The target was a NIPSNAP domain-containing protein from Actinomycetes: MPRTTQLRTYTIREGLLDEWAGKWRDLVVPLRLELGFEIGGAWLDRERSQFIWLISYEGEDTFEEANERYWASPKREALGLDPAEYLVGRDVRVVDPVQ

The starting binder was a nanobody (VHH) of 122 residues: AVQLQASGGGFVQPGGSLRLSCAASGFTFSKYSMNWFRQAPGKEREFVSEIWGGGDVTYYADSVKGRFTISRDNSKNTVYLQMNSLRAEDTATYYCAKGYFDYPPGKDYTYWGQGTQVTVSS

Here is the predicted structure of the unmutated complex.
């Protein structure tokens, strides 16, 4: 399947931005990499309390199917990380590379 | 297999109300966001509303904000859309969709479930 890249912007509850970023780095990143995702970068917008990152996938199936496997994974549940405790909003866009 | 069954559509006069329901099965309902989309003939499918798994975070398209209320009952695996002050432009087939906290349904989403028709007579 063609490579899919998403630009994700999460708005994080006031006061929790650094805590979210730490948990994302320590818990989310390793599992995403294990399941075949690639991470193109991550950034903080402190003025808006936003966490911004790029995630890509290319495999035999679609990004959506791979994302379902991530969420259905026993390893994801075992992280003990509920994004609803941190996120108050999200904006997700499929983006293409400049060629 | 994921199954989504939307119901509660019908014919209604402008200014009237309808309540849509969507029964879900085949997944752990409380772990996912639920969404409503609609599609009028000849138009692209458009986002209407989203509710996160815990029920406390909701989103609405600007065109329905203040008139529509999304809710869910995780004990019944059901999401609802209360539609008040209906207008002719709300006429569409309404679909529910399973989403993710980190990834709303978008152009890669391939499962729609069965829709329910809402017709607001002018």
């Amino acid at each position: 399947m063609p490579r899919t890249t998403q630009l994700r912007t999460y708005t994080i509850r006031e006061g929790l931005l650094d805590e979210w970023a730490g948990k994302w780095r320590d818990l989310v990143v390793p599992l995403r990499l294990e399941l075949g995702f690639e991470i193109g970068g991550a950034w903080l917008d402190r003025e808006r309390s936003q966490f911004i990152w790029l995630i890509s996938y290319e495999g035999e199936d679609t990004f959506e199917e791979a994302n379902e496997r991530y969420w259905a994974s026993p390893k994801r549940e075992a992280l003990g990380l509920d994004p609803a405790e941190y996120l108050v909003g999200r904006d997700v866009r499929v983006v293409d590379p400049v060629q | 297999a994921v199954q989504l069954q939307a119901s509660g559509g019908g014919f209604v006069q402008p200014g009237g109300s309808l309540r849509l329901s969507c029964a879900a099965s085949g997944f752990t309902f409380s772990k996912y966001s639920m969404n409503w989309f609609r599609q009028a003939p000849g138009k692209e499918r458009e986002f209407v509303s989203e509710i996160w798994g815990g029920g406390d975070v909701t989103y609405y398209a600007d065109s329905v904000k203040g008139r529509f209320t999304i809710s869910r009952d995780n004990s019944k695996n059901t999401v609802y859309l209360q539609m008040n002050s209906l207008r002719a432009e709300d006429t569409a087939t309404y679909y529910c969709a399973k989403g993710y906290f980190d990834y709303p349904p978008g152009k890669d989403y391939t499962y729609w479930g069965q829709g329910t028709q809402v017709t607001v007579s002018s």

The site spanned target helices carrying Arg32, Asn67, Glu68, Trp71 and Pro83, and strands carrying Gln6, Arg8 and the stretch from Val88 to Val92. The nanobody met this mix of charged and nonpolar groups mainly with two loops, CDR2 and CDR3. Residues are numbered sequentially along each chain, not by an antibody scheme. All structures and binding effects described here were computed, and none was measured.

## Mutant 1: D102Y/P104I

With D102Y/P104I, the binder was predicted to bind far less avidly than the starting design, the first running best. In CDR3, Asp102 had formed salt bridges with target Arg8 and Arg32 and a hydrogen bond with Trp71, while Pro104 had rested against target Val92. The mutant could not be placed reliably. Losing the negative charge was a plausible cause, though the two mutations were not separated here.

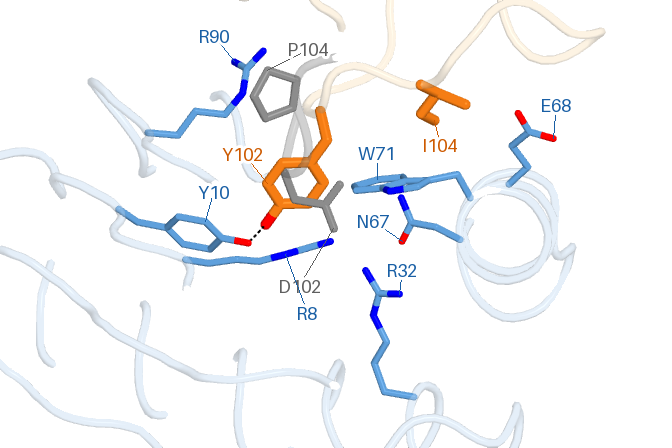
D102Y/P104I near target Arg8, Arg32 and Trp71, with old side chains in gray, new ones in orange and target residues in blue. The close-ups each come from a single predicted structure, whose polar contacts are dashed; the discussion ignores those that don't recur across predictions.

## Mutant 2: Y32V/D108H

In the Y32V/D108H variant, predicted recognition of the target was about the same. Tyr32 in CDR1 had only grazed target Trp71 and Ala72, and Asp108 in CDR3 had grazed target Glu64. Neither replacement made a steady contact. Binder Tyr100 also lost its hydrogen bond and packing with target Glu68, which suggested that these were dispensable. Neither mutation was kept.

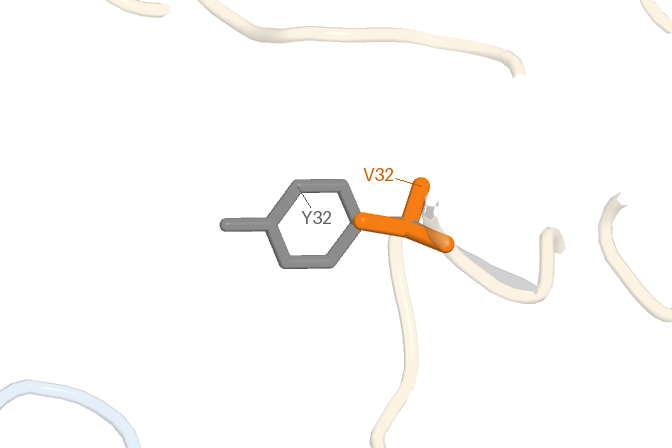
Y32V, with the old binder laid onto the new pose and no target residue close enough to draw.

## Mutant 3: E50W/Y109N

E50W/Y109N greatly impaired modelled binding. Glu50 in CDR2 had paired with target Arg90, and Tyr109 in CDR3 had lain against target Glu64, hydrogen bonding to it through its own backbone. No dependable pose emerged. A bulky, neutral tryptophan cannot replace a salt bridge, but either mutation could have contributed.

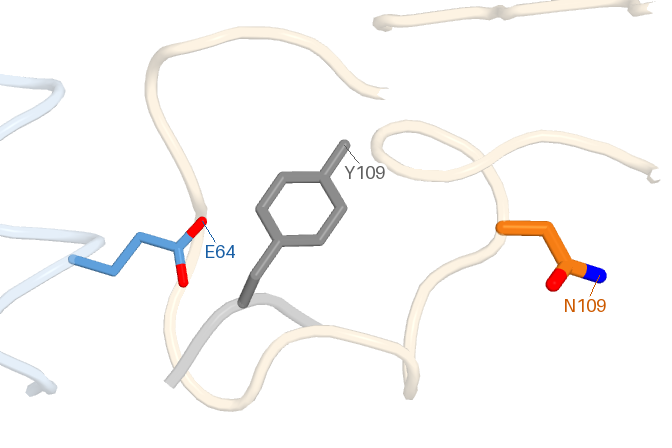
Y109N beside target Glu64, with the mutant laid onto the earlier pose.

## Mutant 4: W52R/Y59A

The W52R/Y59A mutant was expected to bind less avidly than the running best. In CDR2, Trp52 had covered target Ala84, Leu87, Val88 and Gly89, and Tyr59 had hydrogen bonded to the backbone of that valine. The new arrangement was uncertain. Arginine probably suited this nonpolar patch poorly, although the loss of the tyrosine may also have mattered.

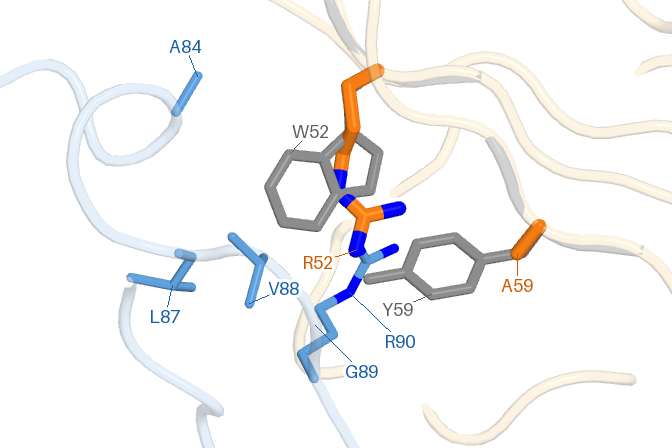
W52R/Y59A laid onto the earlier pose, near target Ala84, Leu87 and Val88.

## Mutant 5: F101V

The F101V binder was computed to bind about as strongly as the running best. Phe101 in CDR3 had packed against target Trp71 and Pro83. Valine settled against Pro83, Ala84 and Leu87 and kept the backbone hydrogen bond to target Arg90. An aromatic ring therefore seemed unnecessary here, but the mutation was not adopted in this round.

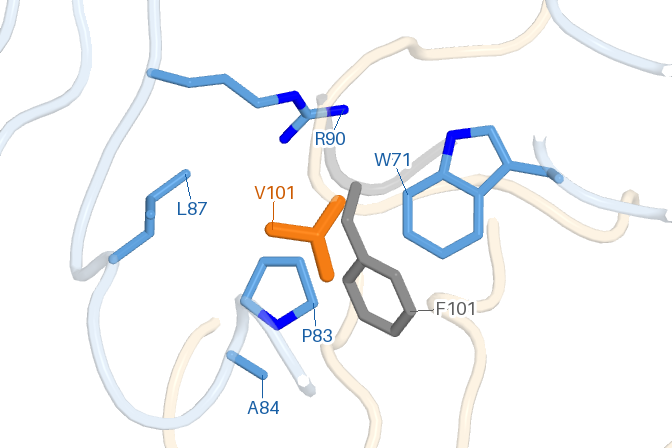
F101V among target Trp71, Pro83, Ala84, Leu87 and Arg90.

## Mutant 6: F101R/D102I

With F101R/D102I, predicted binding fell sharply, and the binder had no well-defined position. The mutations put a charge where Phe101 had met target Trp71 and Pro83, and a hydrocarbon where Asp102 had met target Arg8 and Arg32. Both looked like chemical mismatches.

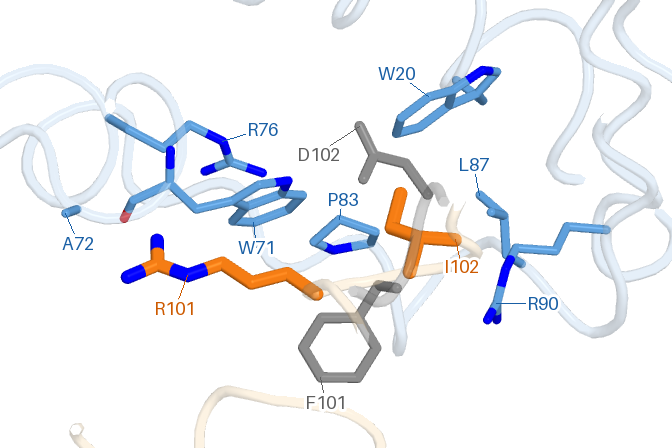
F101R/D102I laid onto the earlier pose, near target Trp71, Arg76 and Pro83.

## Mutant 7: D102Y

In the D102Y variant, modelled recognition was poorer, with no trustworthy pose. This isolated one mutation from the first mutant and showed that it was unfavorable alone. Tyrosine can hydrogen bond, but it is large and neutral, and presumably could not stand in for a carboxylate beside target Arg8 and Arg32.

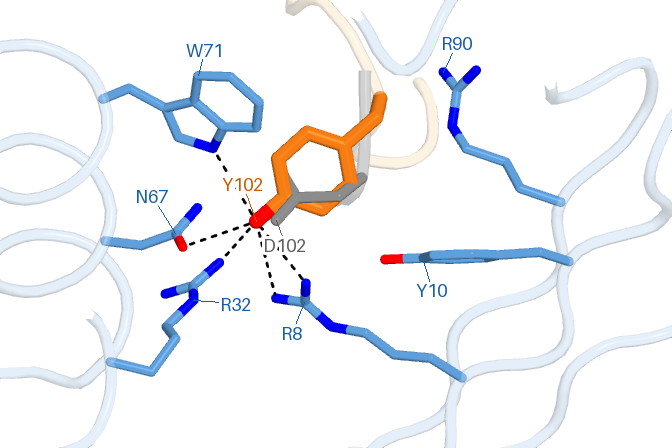
D102Y with target Arg8, Tyr10, Arg32 and Trp71.

## Mutant 8: F101Y/D102R

F101Y/D102R severely weakened predicted binding and left the new contacts unresolved. Tyrosine added only a hydroxyl to the ring that had touched target Trp71 and Pro83, whereas arginine reversed the charge facing target Arg8 and Arg32. Repulsion seemed the likelier explanation, though it was not tested alone.

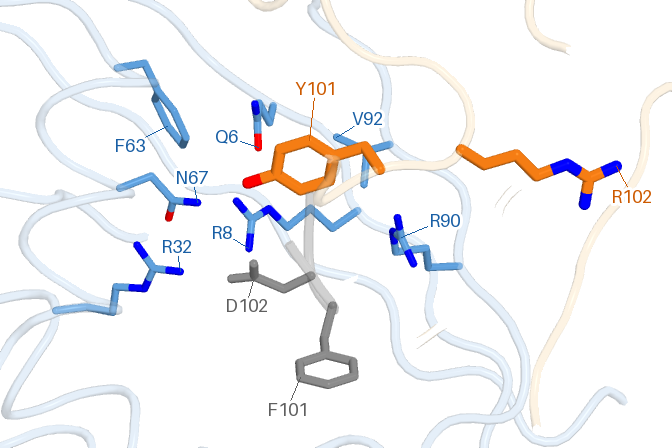
F101Y/D102R laid onto the earlier pose, near target Arg8, Arg32 and Arg90.

## Mutant 9: K31N/Y59F

The K31N/Y59F mutant was expected to bind much as the running best did. Lys31 in CDR1 had only brushed target Glu77, and asparagine made no lasting contact. Lacking a hydroxyl, Phe59 gave up the hydrogen bond to target Val88 and leaned on Gly89. Binder Asp102 meanwhile gained a hydrogen bond to target Tyr10 and lost its packing against Arg8. The starting design remained the running best.

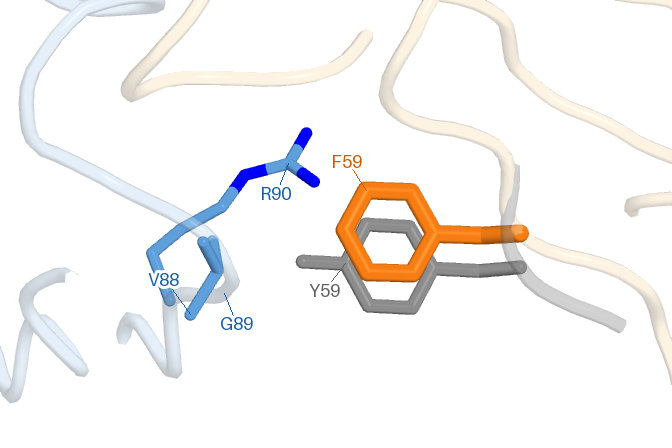
Y59F beside target Val88, Gly89 and Arg90.

## Mutant 10: Y100P

The Y100P binder was computed to bind more weakly, and its placement was doubtful. Tyr100 in CDR3 had packed against target Glu68 and Trp71, with a side-chain hydrogen bond to Glu68 and a backbone one to Arg90. Proline removes the aromatic ring and constrains the backbone, and either change could have unsettled the loop.

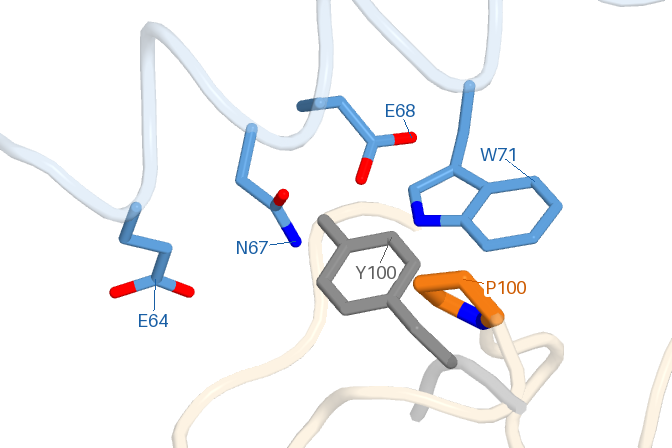
Y100P near target Glu64, Asn67, Glu68 and Trp71.

## Mutant 11: K31R/Y103Q

With K31R/Y103Q, the binder was predicted to bind more avidly, and it became the running best. Where lysine had scarcely reached target Glu77, Arg31 packed against it and formed a salt bridge, despite the like charge of target Arg76 nearby. In CDR3, Tyr103 had lain against target Gln6 and Val92. Gln103 instead hydrogen bonded to Gln6 and packed against target Asn67, an amide among amides. Either new polar contact could have explained the gain.

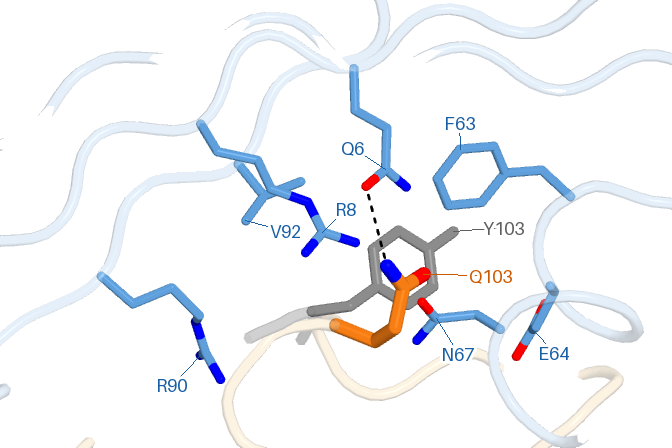
Y103Q with target Gln6, Asn67 and Val92.

## Mutant 12: D102K/Q103R

In the D102K/Q103R variant, predicted recognition was far poorer, and no convincing pose was found. The binder lost both the aspartate that had paired with target Arg8 and Arg32 and the glutamine that had bonded to target Gln6. Adjacent positive charges were probably unwelcome on this arginine-rich surface.

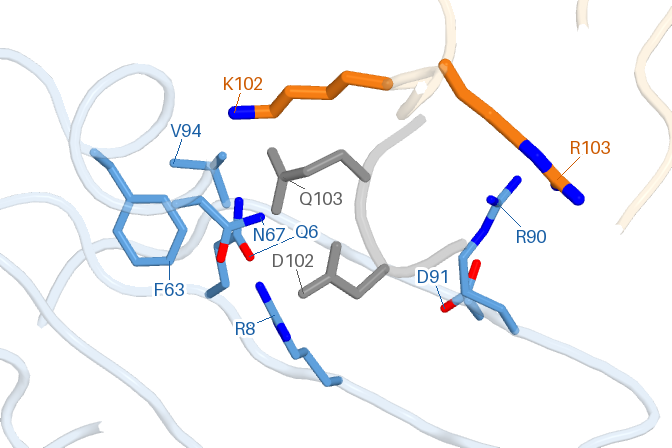
D102K/Q103R laid onto the earlier pose, near target Gln6, Arg8 and Arg90.

## Mutant 13: E50R

E50R greatly impaired computed binding. This single mutation replaced the salt-bridge partner of target Arg90 with another arginine. The resulting contacts could not be established, but turning attraction into repulsion would explain the loss. A need for an acid here also fitted the earlier mutant containing E50W.

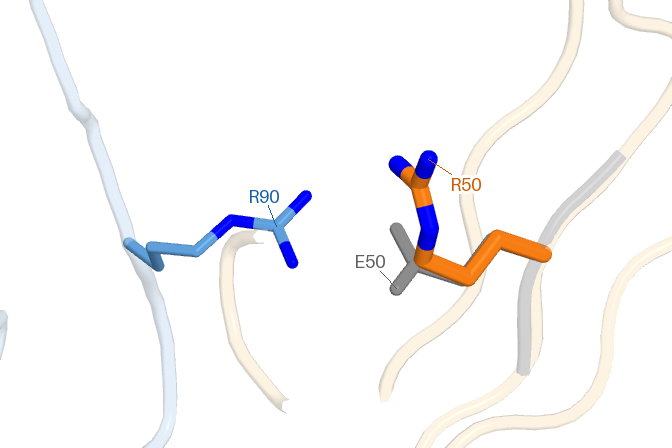
E50R laid onto the earlier pose, beside target Arg90.

## Mutant 14: P104N

The P104N mutant was expected to bind more avidly than the running best, and replaced it. Pro104 had simply rested against target Val92, whereas asparagine hydrogen bonded to that residue's backbone. This probably supplied the gain: even a nonpolar target residue offers polar main-chain atoms to a well-placed amide.

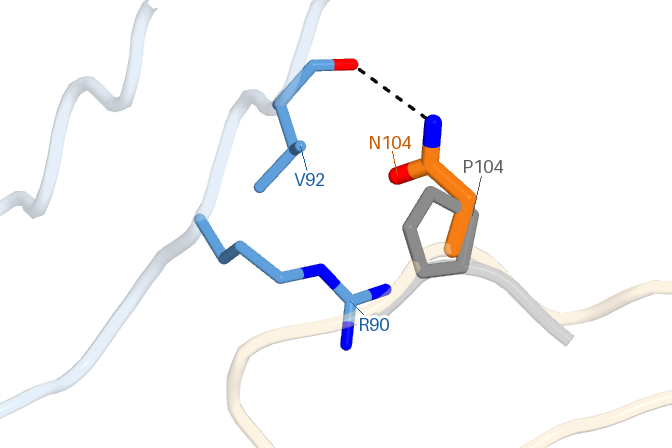
P104N beside target Arg90 and Val92.

## Mutant 15: Y59F/F101V/G106A

The Y59F/F101V/G106A binder was computed to bind more strongly, and all three mutations were carried forward. Tyr59 had by then been hydrogen bonding to the backbone of target Arg90, while Phe59 only skimmed target Val88 and Gly89. Val101 lost the packing against target Pro83 but kept its backbone bond to Arg90. Position 106 in CDR3 made no steady contact before or after.

Elsewhere, binder Tyr100 regained a backbone hydrogen bond to target Arg90, Arg31 no longer sat close to target Arg76, and Asp102 lost a backbone bond to target Arg8. The loops may have settled more favorably, but the contacts did not single out a cause.

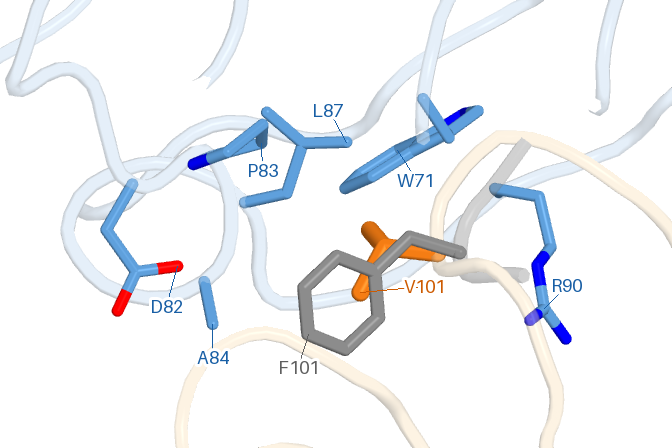
F101V near target Trp71, Pro83, Leu87 and Arg90.

## Mutant 16: D102I

With D102I, the binder was predicted to bind far less avidly and could not be positioned with confidence. Asp102 had held salt bridges to target Arg8 and Arg32 and hydrogen bonds to Asn67 and Trp71. An isoleucine side chain can make none of these, which again pointed to a need for the carboxylate.

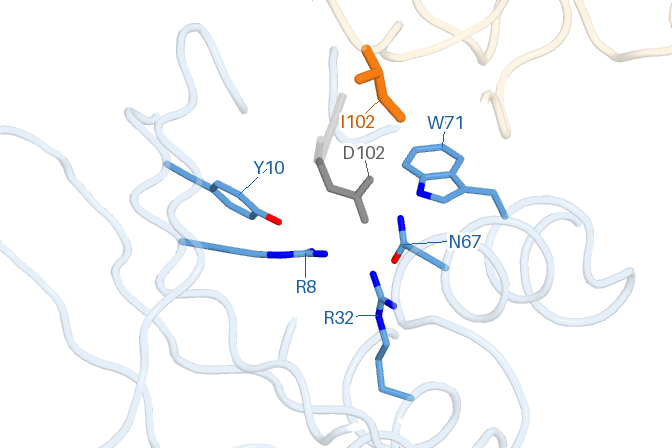
D102I laid onto the earlier pose, among target Arg8, Arg32, Asn67 and Trp71.

## Mutant 17: V101F

In the V101F variant, modelled recognition was poorer. The restored phenylalanine packed against target Tyr10, Trp71, Pro83 and Leu87 and kept the backbone bond to Arg90 that valine had made, so the contacts did not explain the loss. The two residues had been about equal in the starting design, suggesting that the preference for valine depended on the other mutations.

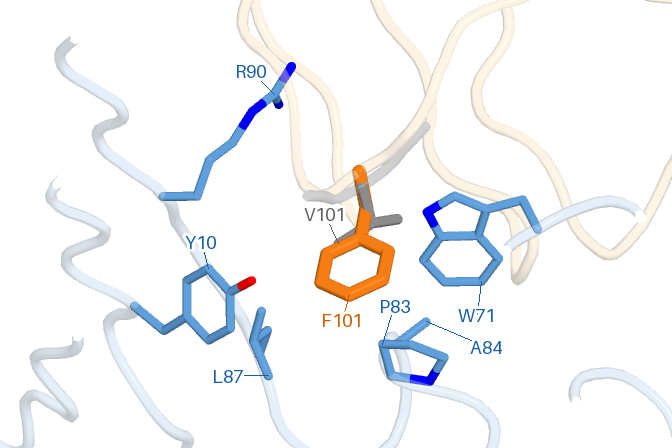
V101F among target Tyr10, Trp71, Pro83 and Leu87.

## Mutant 18: R31P/Y32S/F59Y

R31P/Y32S/F59Y impaired predicted binding. Arg31 by then only grazed target Trp71 and Asp82, and proline still grazed Asp82. Tyr32, however, had come to pack against Trp71 and hydrogen bond to its backbone, and serine lost these contacts. Tyr59 recovered its bond to the backbone of target Arg90. Losing Tyr32 may have mattered more than when it was peripheral, although the other mutations could have shared the blame.

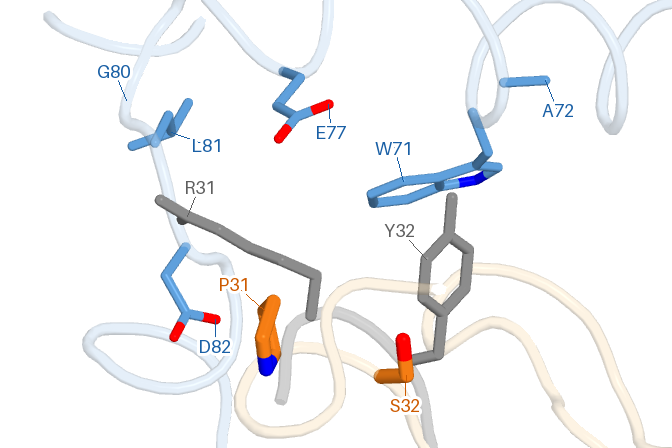
R31P/Y32S near target Trp71, Glu77 and Asp82.

## Mutant 19: N104P

The N104P mutant was expected to bind far less avidly than the running best. Proline still packed against target Val92, as asparagine had, but lost the hydrogen bond to its backbone. Together with the earlier gain from P104N, this reversal argued that the hydrogen bond mattered, though proline's rigidity may also have played a part.

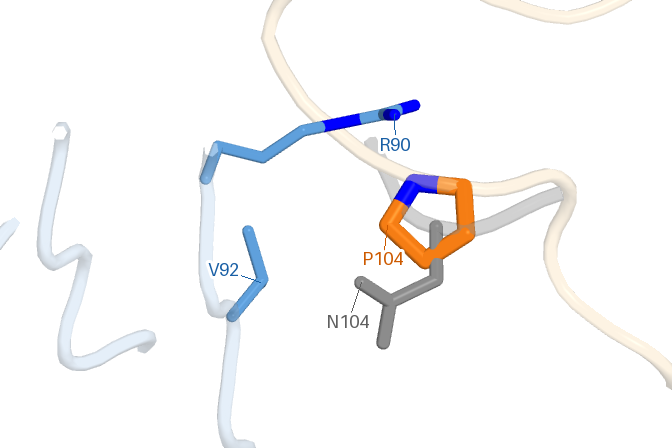
N104P beside target Arg90 and Val92.

## The resulting design

The overall best was mutant 15, which carried K31R/Y59F/F101V/Y103Q/P104N/G106A and was predicted to bind far more strongly than the start, with a confidently modelled interface.

Its sequence was: AVQLQASGGGFVQPGGSLRLSCAASGFTFSRYSMNWFRQAPGKEREFVSEIWGGGDVTFYADSVKGRFTISRDNSKNTVYLQMNSLRAEDTATYYCAKGYVDQNPAKDYTYWGQGTQVTVSS

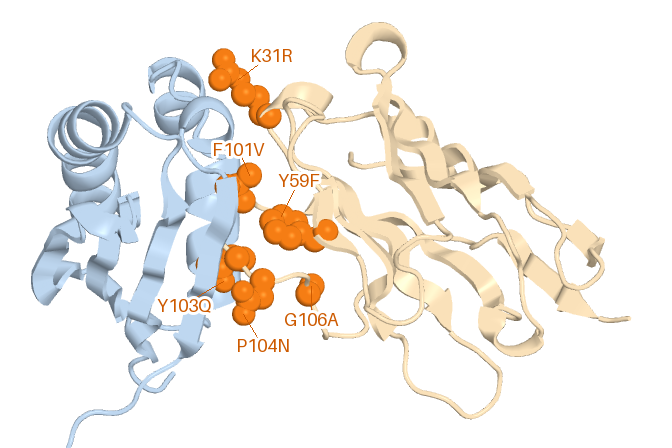
The final complex, with the target in pale blue, the binder in pale orange and side chains that differ from the start as orange spheres.

## What the target wanted from a binder

The predictions favored acidic side chains facing the target's arginines: Asp102 against Arg8 and Arg32, and Glu50 against Arg90. They also favored asparagine at binder position 104, reaching the backbone of target Val92. Gln103 bonded to target Gln6, though its benefit was never separated from that of Arg31.

Aromatic binder residues supplied much of the packing, with Trp52 on the target patch around Leu87 and Val88, and Tyr100 and Tyr32 against target Trp71. The CDR3 backbone at positions 100, 101 and 103 held target Arg90. At 101, compact valine was preferred in the final design, even though phenylalanine touched more of the target. Binder Asp56 paired with target Arg13 and Val57 rested on target Val88, but neither was varied.

The predictions disfavored removing or reversing the negative charge at binder positions 50 and 102, and placing proline at 100 or 104. Less certainly, since other mutations came with it, they also disfavored arginine at the nonpolar contacts made by positions 52 and 101.